# Side chains at the interface of a nanobody and a CENP-V/GFA protein

The target is a CENP-V/GFA domain-containing protein from Pseudomonadota.

Target sequence: MTKAALPDPPYRGGCLCGSVRYCYSGRPRTLIACHCLDCQKQTGATNLLTLIGDRVAFTHEQGDVVRYRKTADSGRFADYVRCAQCGVRVWHEPLAAPEYCFIAVGTLDDPSWVVPVAHIWTSRAAPSAQIPPDAYATPQSPAADRSDLFAAFDRTYPR

Starting nanobody sequence: ELQLVESGGGLVQAGGSLTVSCAASGFTFSSYRMHWSRQAPGKERELVATIYDDGPTGYADTVKGRFTISRDNAKNTLYLQMNSLKPEDTAMYYCARVGSRPTTRIYWGQGTQVTVSG

This is the structural model for those sequences.
């Protein structure tokens, strides 16, 4: 299957009602599908496609958001960020990775080019999930520094 | 008027330590998440540490275990203690306020230079 070309930045998106708008002005660091149970619960879908980018290139341009903080037993947390008006989950902010942004791909204005280069938490994947046999996949979390996810992206979209 | 003024930069030997600080004014400092970011010559700016208004801290992988972000809300001051410095830590260091509201452009200071000889 021929992969779509990587669009040039910026990548714009927002919530369903139009209140929340954002812009990512950098190159994506990676594109992943997360199959963990939190992502399933947070979205009501079987997985979450996420664009991971550099936090400094991410701009929340308009619209009020609310944050739901989920704290693990370790004391680490992630804030799940949603439109205050319509409730759509637009991005999340894990404490452990503040240098990055984590955009819910379905909230991009044009998500049609996005194909994940990696699948994480595949041990939780729904039976209907189709994970390509040649895609990078891990049953649980990726390496702590995400280097494996970034490498998968760079192999698919050479600079 | 909102102001962020970094200070405390300088020349330090590899393996040494340095603390930079950021004096904040013109807003309710204690109500905001704050960042330290850096930009080395010829490189893109990168976030190195964050501290939430209620205390939690997070670090980029490149500085974890070596850098400590802290705040003193009574003095409206943000700090970055940098230990075990490496030549690749050489950069202009910027204090930033993180907004959660519309028009939430990150507000940056003018920066303070840290140079690690090695």

Every structure and outcome here is a computed prediction, with no lab measurement behind it.

## 1. P102S+T104S

Does the binder gain or lose affinity with P102S+T104S? It gains predicted affinity and becomes the parent, the design on which further replacements are made.

In CDR3, Pro102 rests against the target's Gln62 and Gly63, while Thr104 has no lasting partner. Ser102 instead meets target Asp64 and pairs backbones with Val65. Ser104 hydrogen-bonds to target Arg55, His60, Arg67 and Glu93. The serines may let the loop settle closer, though this trial cannot separate their effects.

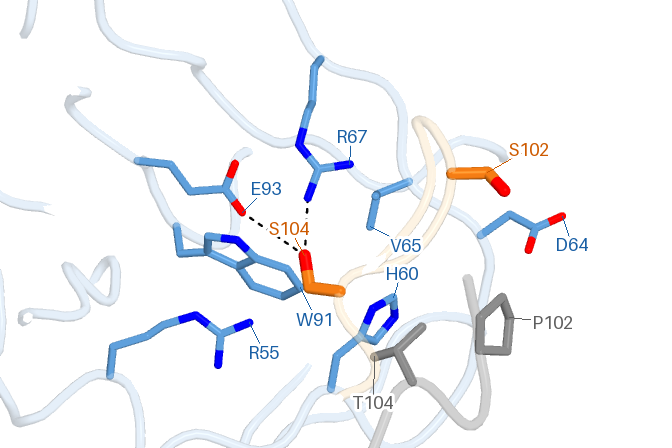
P102S+T104S near target Arg55, His60, Asp64, Val65, Arg67 and Glu93, with old side chains gray, new ones orange and target residues blue. These views use one predicted model apiece and draw its polar contacts as dashes; a bond that most other predictions lack is treated as absent in the text.

## 2. H35D+T103H

Could H35D+T103H boost binding? No, predicted binding stays about level, and the parent is kept.

Asp35 in CDR1 gives up histidine's faint contact with target Arg55, and no salt bridge takes its place. The binder's His103, like the threonine before it, only grazes the surface around target His60. Binder Ser104 loses its bonds to target Arg55 and Glu93 with no evident net cost.

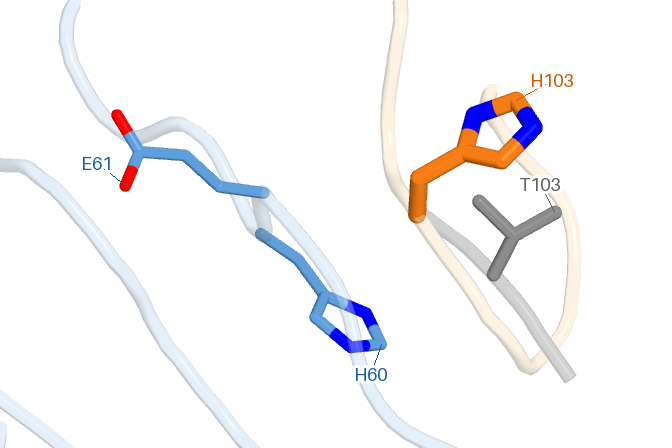
T103H beside target His60 and Glu61.

## 3. R101S+T103S

Is R101S+T103S enhancing, neutral or detrimental? It enhances modelled affinity, and both replacements carry forward.

The binder's position 101 keeps its backbone hydrogen bond to target Arg67, and Ser103 adds one where threonine made only glancing contact. Removing a positive charge near Arg67 may help, as may slimming the loop, but neither replacement can claim the gain alone.

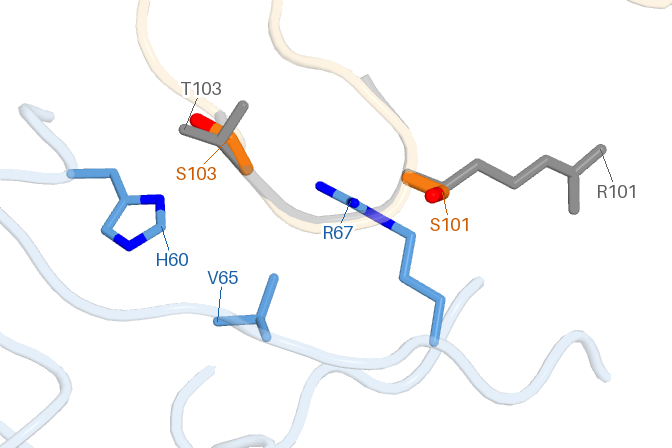
R101S+T103S with target His60, Val65 and Arg67.

## 4. G58V+S103V

Does G58V+S103V weaken or strengthen binding? It weakens predicted binding sharply, so the parent stays.

In the parent, Gly58 of CDR2 skims target Leu95 and Pro98, and Ser103 bonds to target Arg67. The variant cannot be placed reliably on the target, leaving no new contacts to explain the loss.

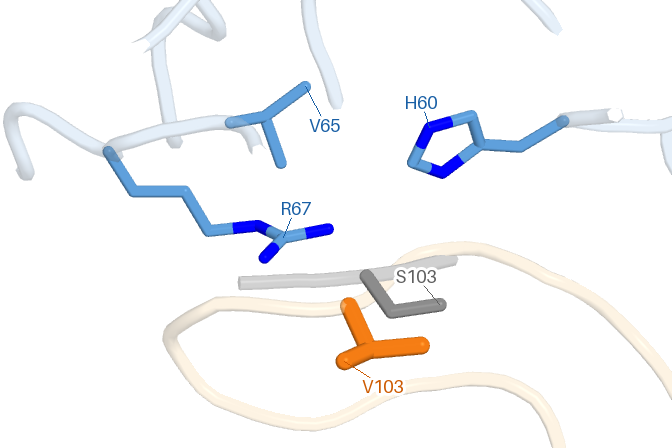
S103V with target His60, Val65 and Arg67.

## 5. R105L

Does binding go up, down or stay flat with R105L? Down, in the prediction, and the binder keeps Arg105.

The arginine lightly touches target His60, Glu61 and Gln62, whereas leucine finds no steady partner. Nearby backbone bonds rearrange, with binder Ser101 and Ser103 releasing target Arg67. A positive charge plausibly suits the neighborhood of Glu61 better than a hydrocarbon does.

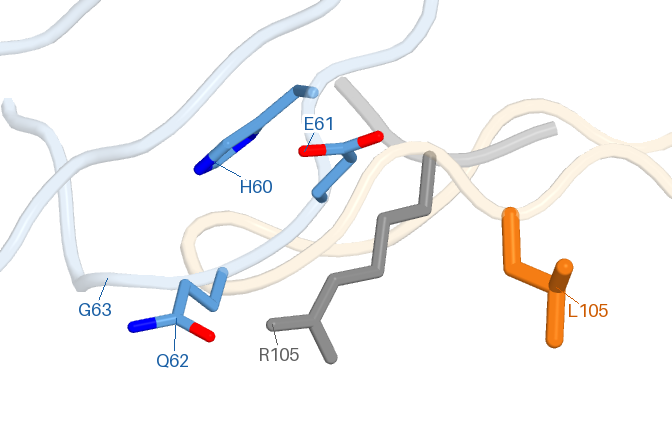
R105L beside target His60, Glu61, Gln62 and Gly63.

## 6. S102P+S104T

Is affinity gained or lost when S102P+S104T restores the starting residues? Predicted affinity is lost, and the serines stay.

The binder's Pro102 pairs backbones with target Gly63 rather than Val65. Its Thr104 still leans on target His60 but lacks serine's hydrogen bonds. This agrees with trial 1, again without separating the two positions.

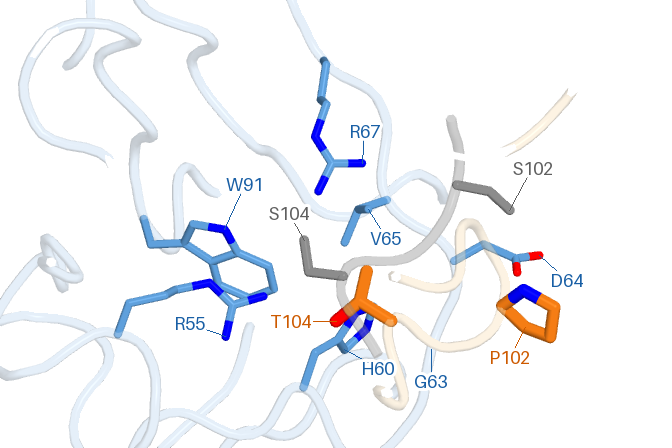
S102P+S104T among target Arg55, His60, Gly63, Val65 and Arg67.

## 7. S104Y

Could S104Y tighten binding? No, it is expected to reduce binding greatly and is set aside.

Tyrosine lies along the target from His60 to Gly63 and hydrogen-bonds to Gly63 and Asp64. However, serine's links to target Arg55, Arg67 and Glu93 vanish, and binder Ser102 leaves target Asp64 and Val65. The ring probably cannot fit where serine sits, so its new contacts come with a displaced loop.

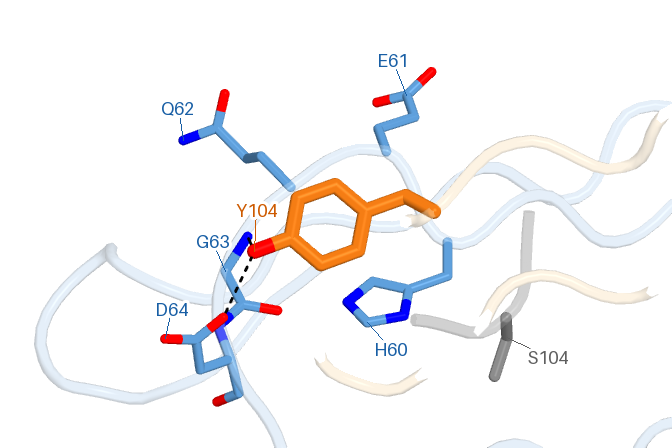
S104Y alongside target residues His60 through Asp64.

## 8. Y59G+S101G

Is Y59G+S101G helpful, neutral or harmful? It is very harmful to computed affinity, and the parent stands.

Binder position 59 only brushes target Ala96, Pro98 and Glu99 with either residue. Gly101 bonds to target Val65 where serine bonded to Arg67. These contacts hardly explain so large a drop. Glycines may make the binder too flexible, or Tyr59 may support its fold.

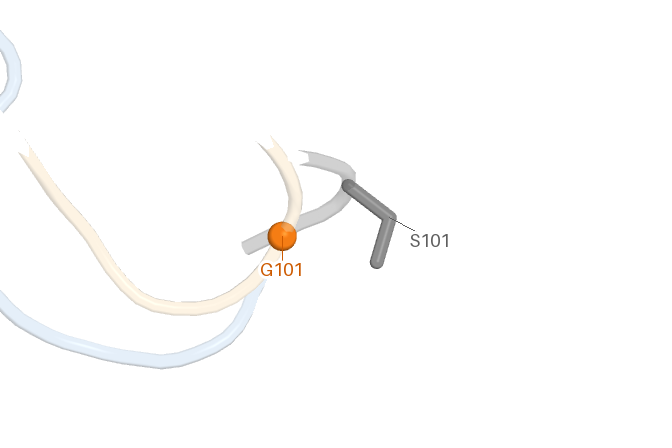
S101G, with no target residue close enough to be drawn.

## 9. S100R+S102T

Does S100R+S102T strengthen the interaction or weaken it? It weakens the modelled interaction, and neither replacement is kept.

The binder's Ser100 has a backbone bond to target Arg67, while Arg100 merely grazes target His60. Thr102 pairs with target Gly63 in place of Val65. Added bulk or a positive charge near Arg67 could be responsible.

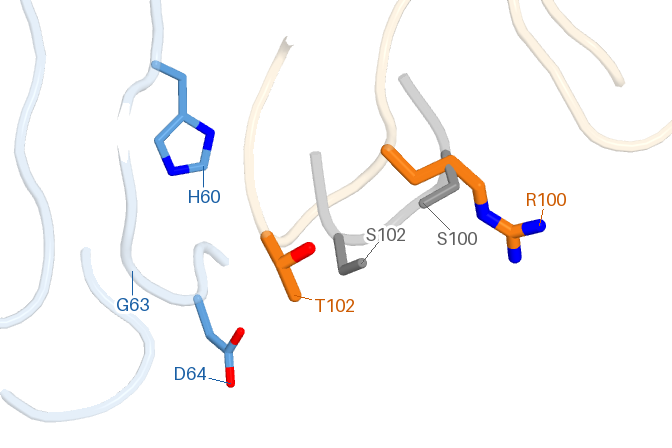
S100R+S102T with target His60, Gly63 and Asp64.

## 10. S101L

Up, down or flat: where does S101L take binding? Predicted binding goes down, so Ser101 remains.

This binder residue's backbone bond moves from target Arg67 to His60, and its neighbor Ser102 lets go of target Val65. A bulky, nonpolar side chain seems poorly suited to this polar patch.

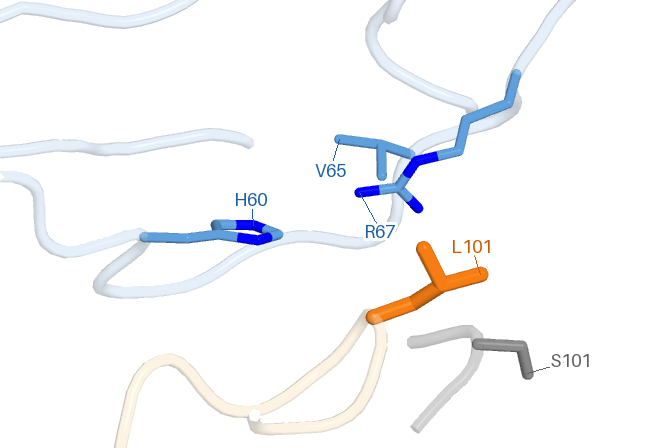
S101L near target His60, Val65 and Arg67.

## 11. G58Y+Y59D

Does G58Y+Y59D gain or lose affinity against the parent? It loses a great deal of predicted affinity and is dropped.

Tyr58 presses on target Pro98 and Glu99, where glycine made little contact, while Asp59 loses tyrosine's light touch. The binder's framework residues Ala60 and Asp61 both come away from Glu99. The new ring may wedge the surfaces apart, or the new acid may repel Glu99.

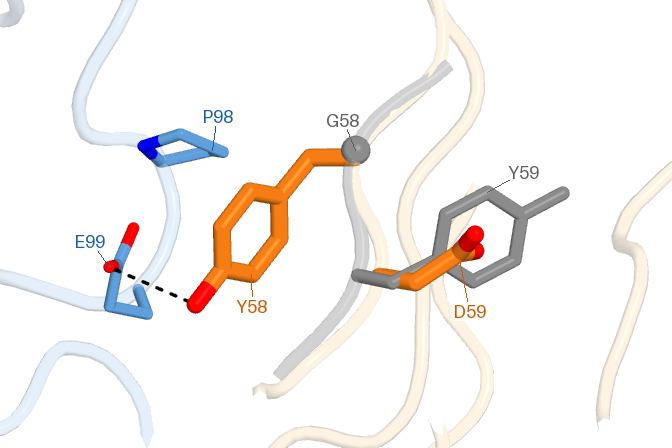
G58Y+Y59D beside target Pro98 and Glu99.

## 12. S104T

Could S104T alone improve binding? No, it is predicted to reduce binding, and serine is retained.

Threonine still touches and hydrogen-bonds to target His60, but the bonds to Arg55, Arg67 and Glu93 disappear. Since it keeps the hydroxyl and adds only a methyl group, limited room is the likely cause, consistent with tyrosine's larger penalty.

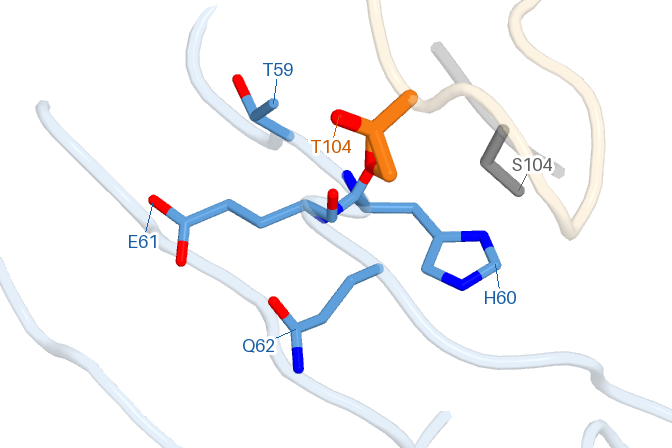
S104T with target Thr59, His60, Glu61 and Gln62.

## 13. S102P

Is S102P on its own enhancing, neutral or detrimental? It is detrimental to modelled affinity, so the parent is unchanged.

Proline trades serine's contacts with target Asp64 and Val65 for His60 and Gly63. Its ring restricts the backbone and removes the amide hydrogen, which may force a less favorable loop shape. Each half of trial 6 therefore carries its own cost.

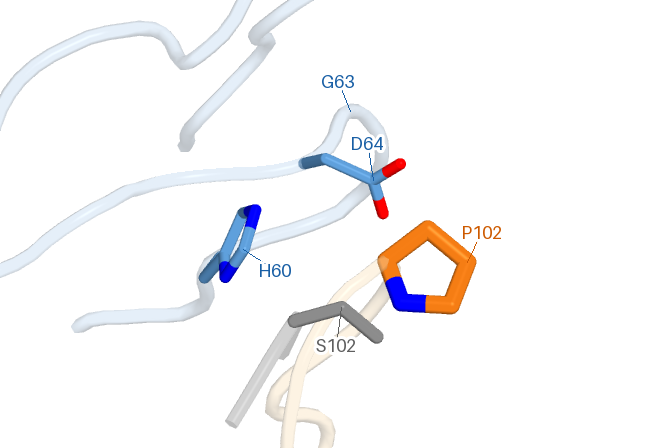
S102P near target His60, Gly63 and Asp64.

## 14. H35N+T50D

Does H35N+T50D make binding weaker or stronger? Much weaker, by prediction, and the pair is discarded.

The parent's His35 just reaches target Arg55, and its Thr50 sits against target Pro98. No trustworthy arrangement emerges for the variant. Burying an aspartate against proline could be costly, but that remains conjecture.

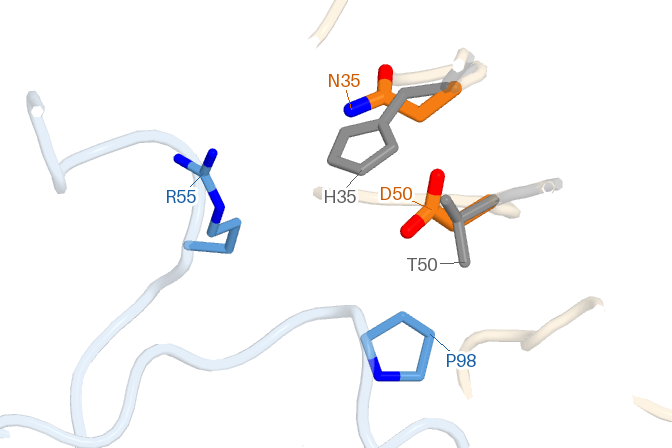
H35N+T50D laid onto the parent's pose, with target Arg55 and Pro98.

## 15. Y52W+S103N

Does Y52W+S103N move binding up, down or nowhere? Computed binding moves down, and the parent holds.

Trp52 covers target Phe77 and Leu95 as tyrosine does, and Asn103 preserves the backbone bond to target Arg67. The losses lie nearby: binder Pro56 parts from target Leu95, and binder Ser104 no longer nestles against target His60. Either larger residue may be nudging its neighbors away.

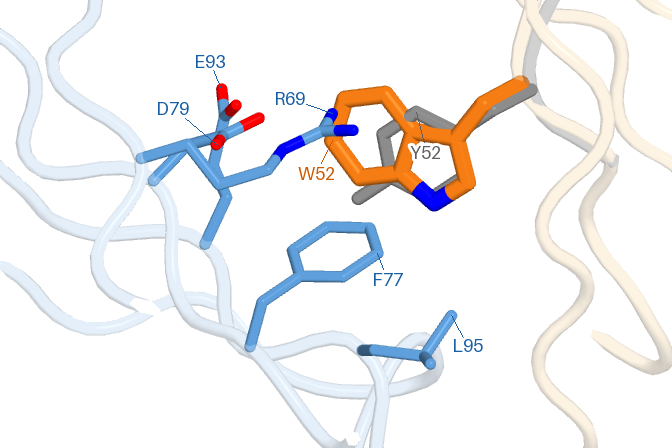
Y52W among target Arg69, Phe77, Asp79, Glu93 and Leu95.

## 16. V98E

Does V98E bring a gain or a loss in affinity? It brings a predicted gain, and the variant becomes the parent.

Val98 in CDR3 scarcely reaches target Arg55, whereas the longer, negatively charged glutamate forms a salt bridge with it. The loop also shifts: binder Ser101 and Ser102 now pair backbones with target Val65 and Gly63, and binder Ser101 and Ser103 release target Arg67. Similar shifts accompany earlier losses, so the charge pairing is the likelier source of the benefit.

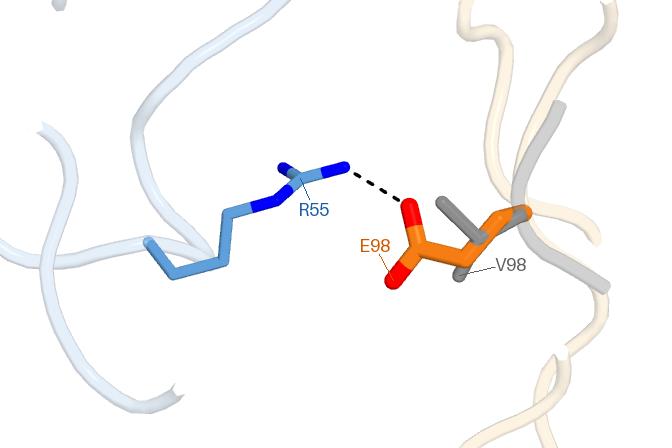
V98E beside target Arg55.

## 17. S103T

Could S103T boost binding? No, binding is expected to stay about level, and Ser103 is kept.

In this parent, either residue only skirts target His60 and Glu61. The position appears to have room for an extra methyl group, unlike neighboring 104.

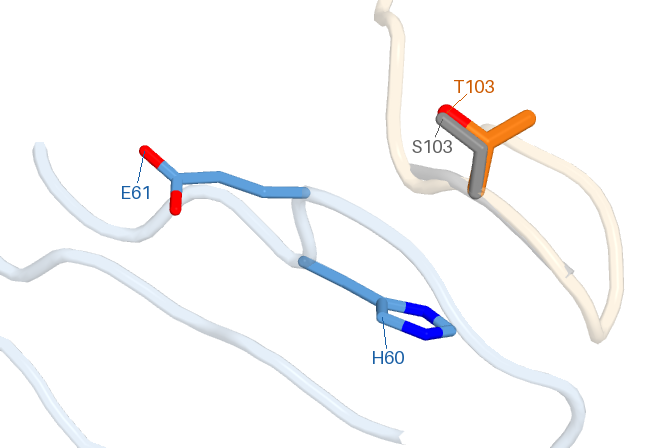
S103T near target His60 and Glu61.

## 18. Y59F

Is Y59F favorable, neutral or unfavorable? It is roughly neutral for predicted affinity, and the binder keeps Tyr59.

Both rings make slight contact with target Ala96, Pro98 and Glu99, suggesting that the hydroxyl contributes little.

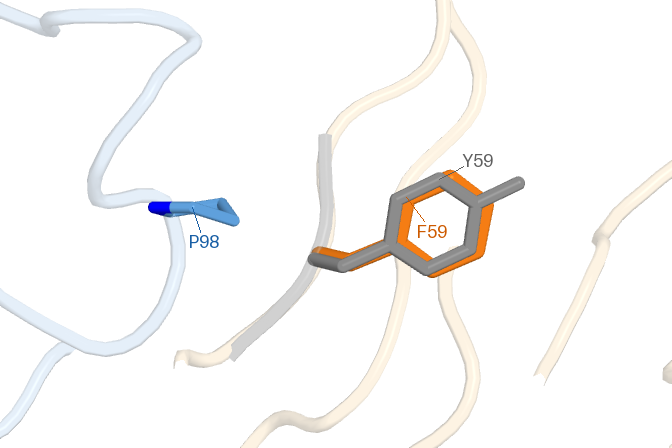
Y59F beside target Pro98.

## What this target wants

The best design comes from trial 16. It carries V98E+R101S+P102S+T103S+T104S and is predicted to bind far better than the start.

Final sequence: ELQLVESGGGLVQAGGSLTVSCAASGFTFSSYRMHWSRQAPGKERELVATIYDDGPTGYADTVKGRFTISRDNAKNTLYLQMNSLKPEDTAMYYCAREGSSSSSRIYWGQGTQVTVSG

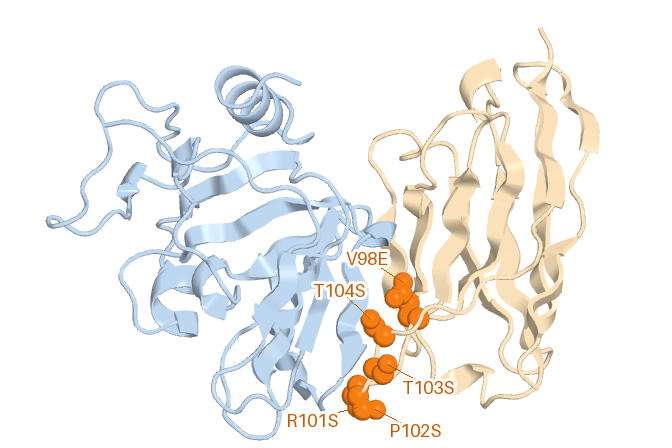
The final complex, with the target pale blue, the binder pale orange and side chains that differ from the start as orange spheres.

The predictions favor a CDR3 with an acid at 98 facing target Arg55, and small polar residues whose backbone pairs with target His60, Gly63 and Val65. Single replacements support serine at binder positions 101, 102 and 104, and arginine over leucine at 105. Position 103 accepts serine or threonine, and 59 in CDR2 takes tyrosine or phenylalanine.

Elsewhere, the modelled interface joins binder Arg33 and Asp54 to target Glu93 and Arg69 through salt bridges. Binder Tyr52 and Pro56 cover target Phe77 and Leu95, while binder Leu47, Thr50, Ala60 and Asp61 meet the target around Pro98 and Glu99. None of these binder residues is tested alone.

The predictions argue against leucine at binder position 101, proline at 102 and extra bulk at 104. Less certainly, since the evidence comes from paired replacements, they also discourage enlarging the binder's Gly58, removing its ring at 59 or placing an acid at 50.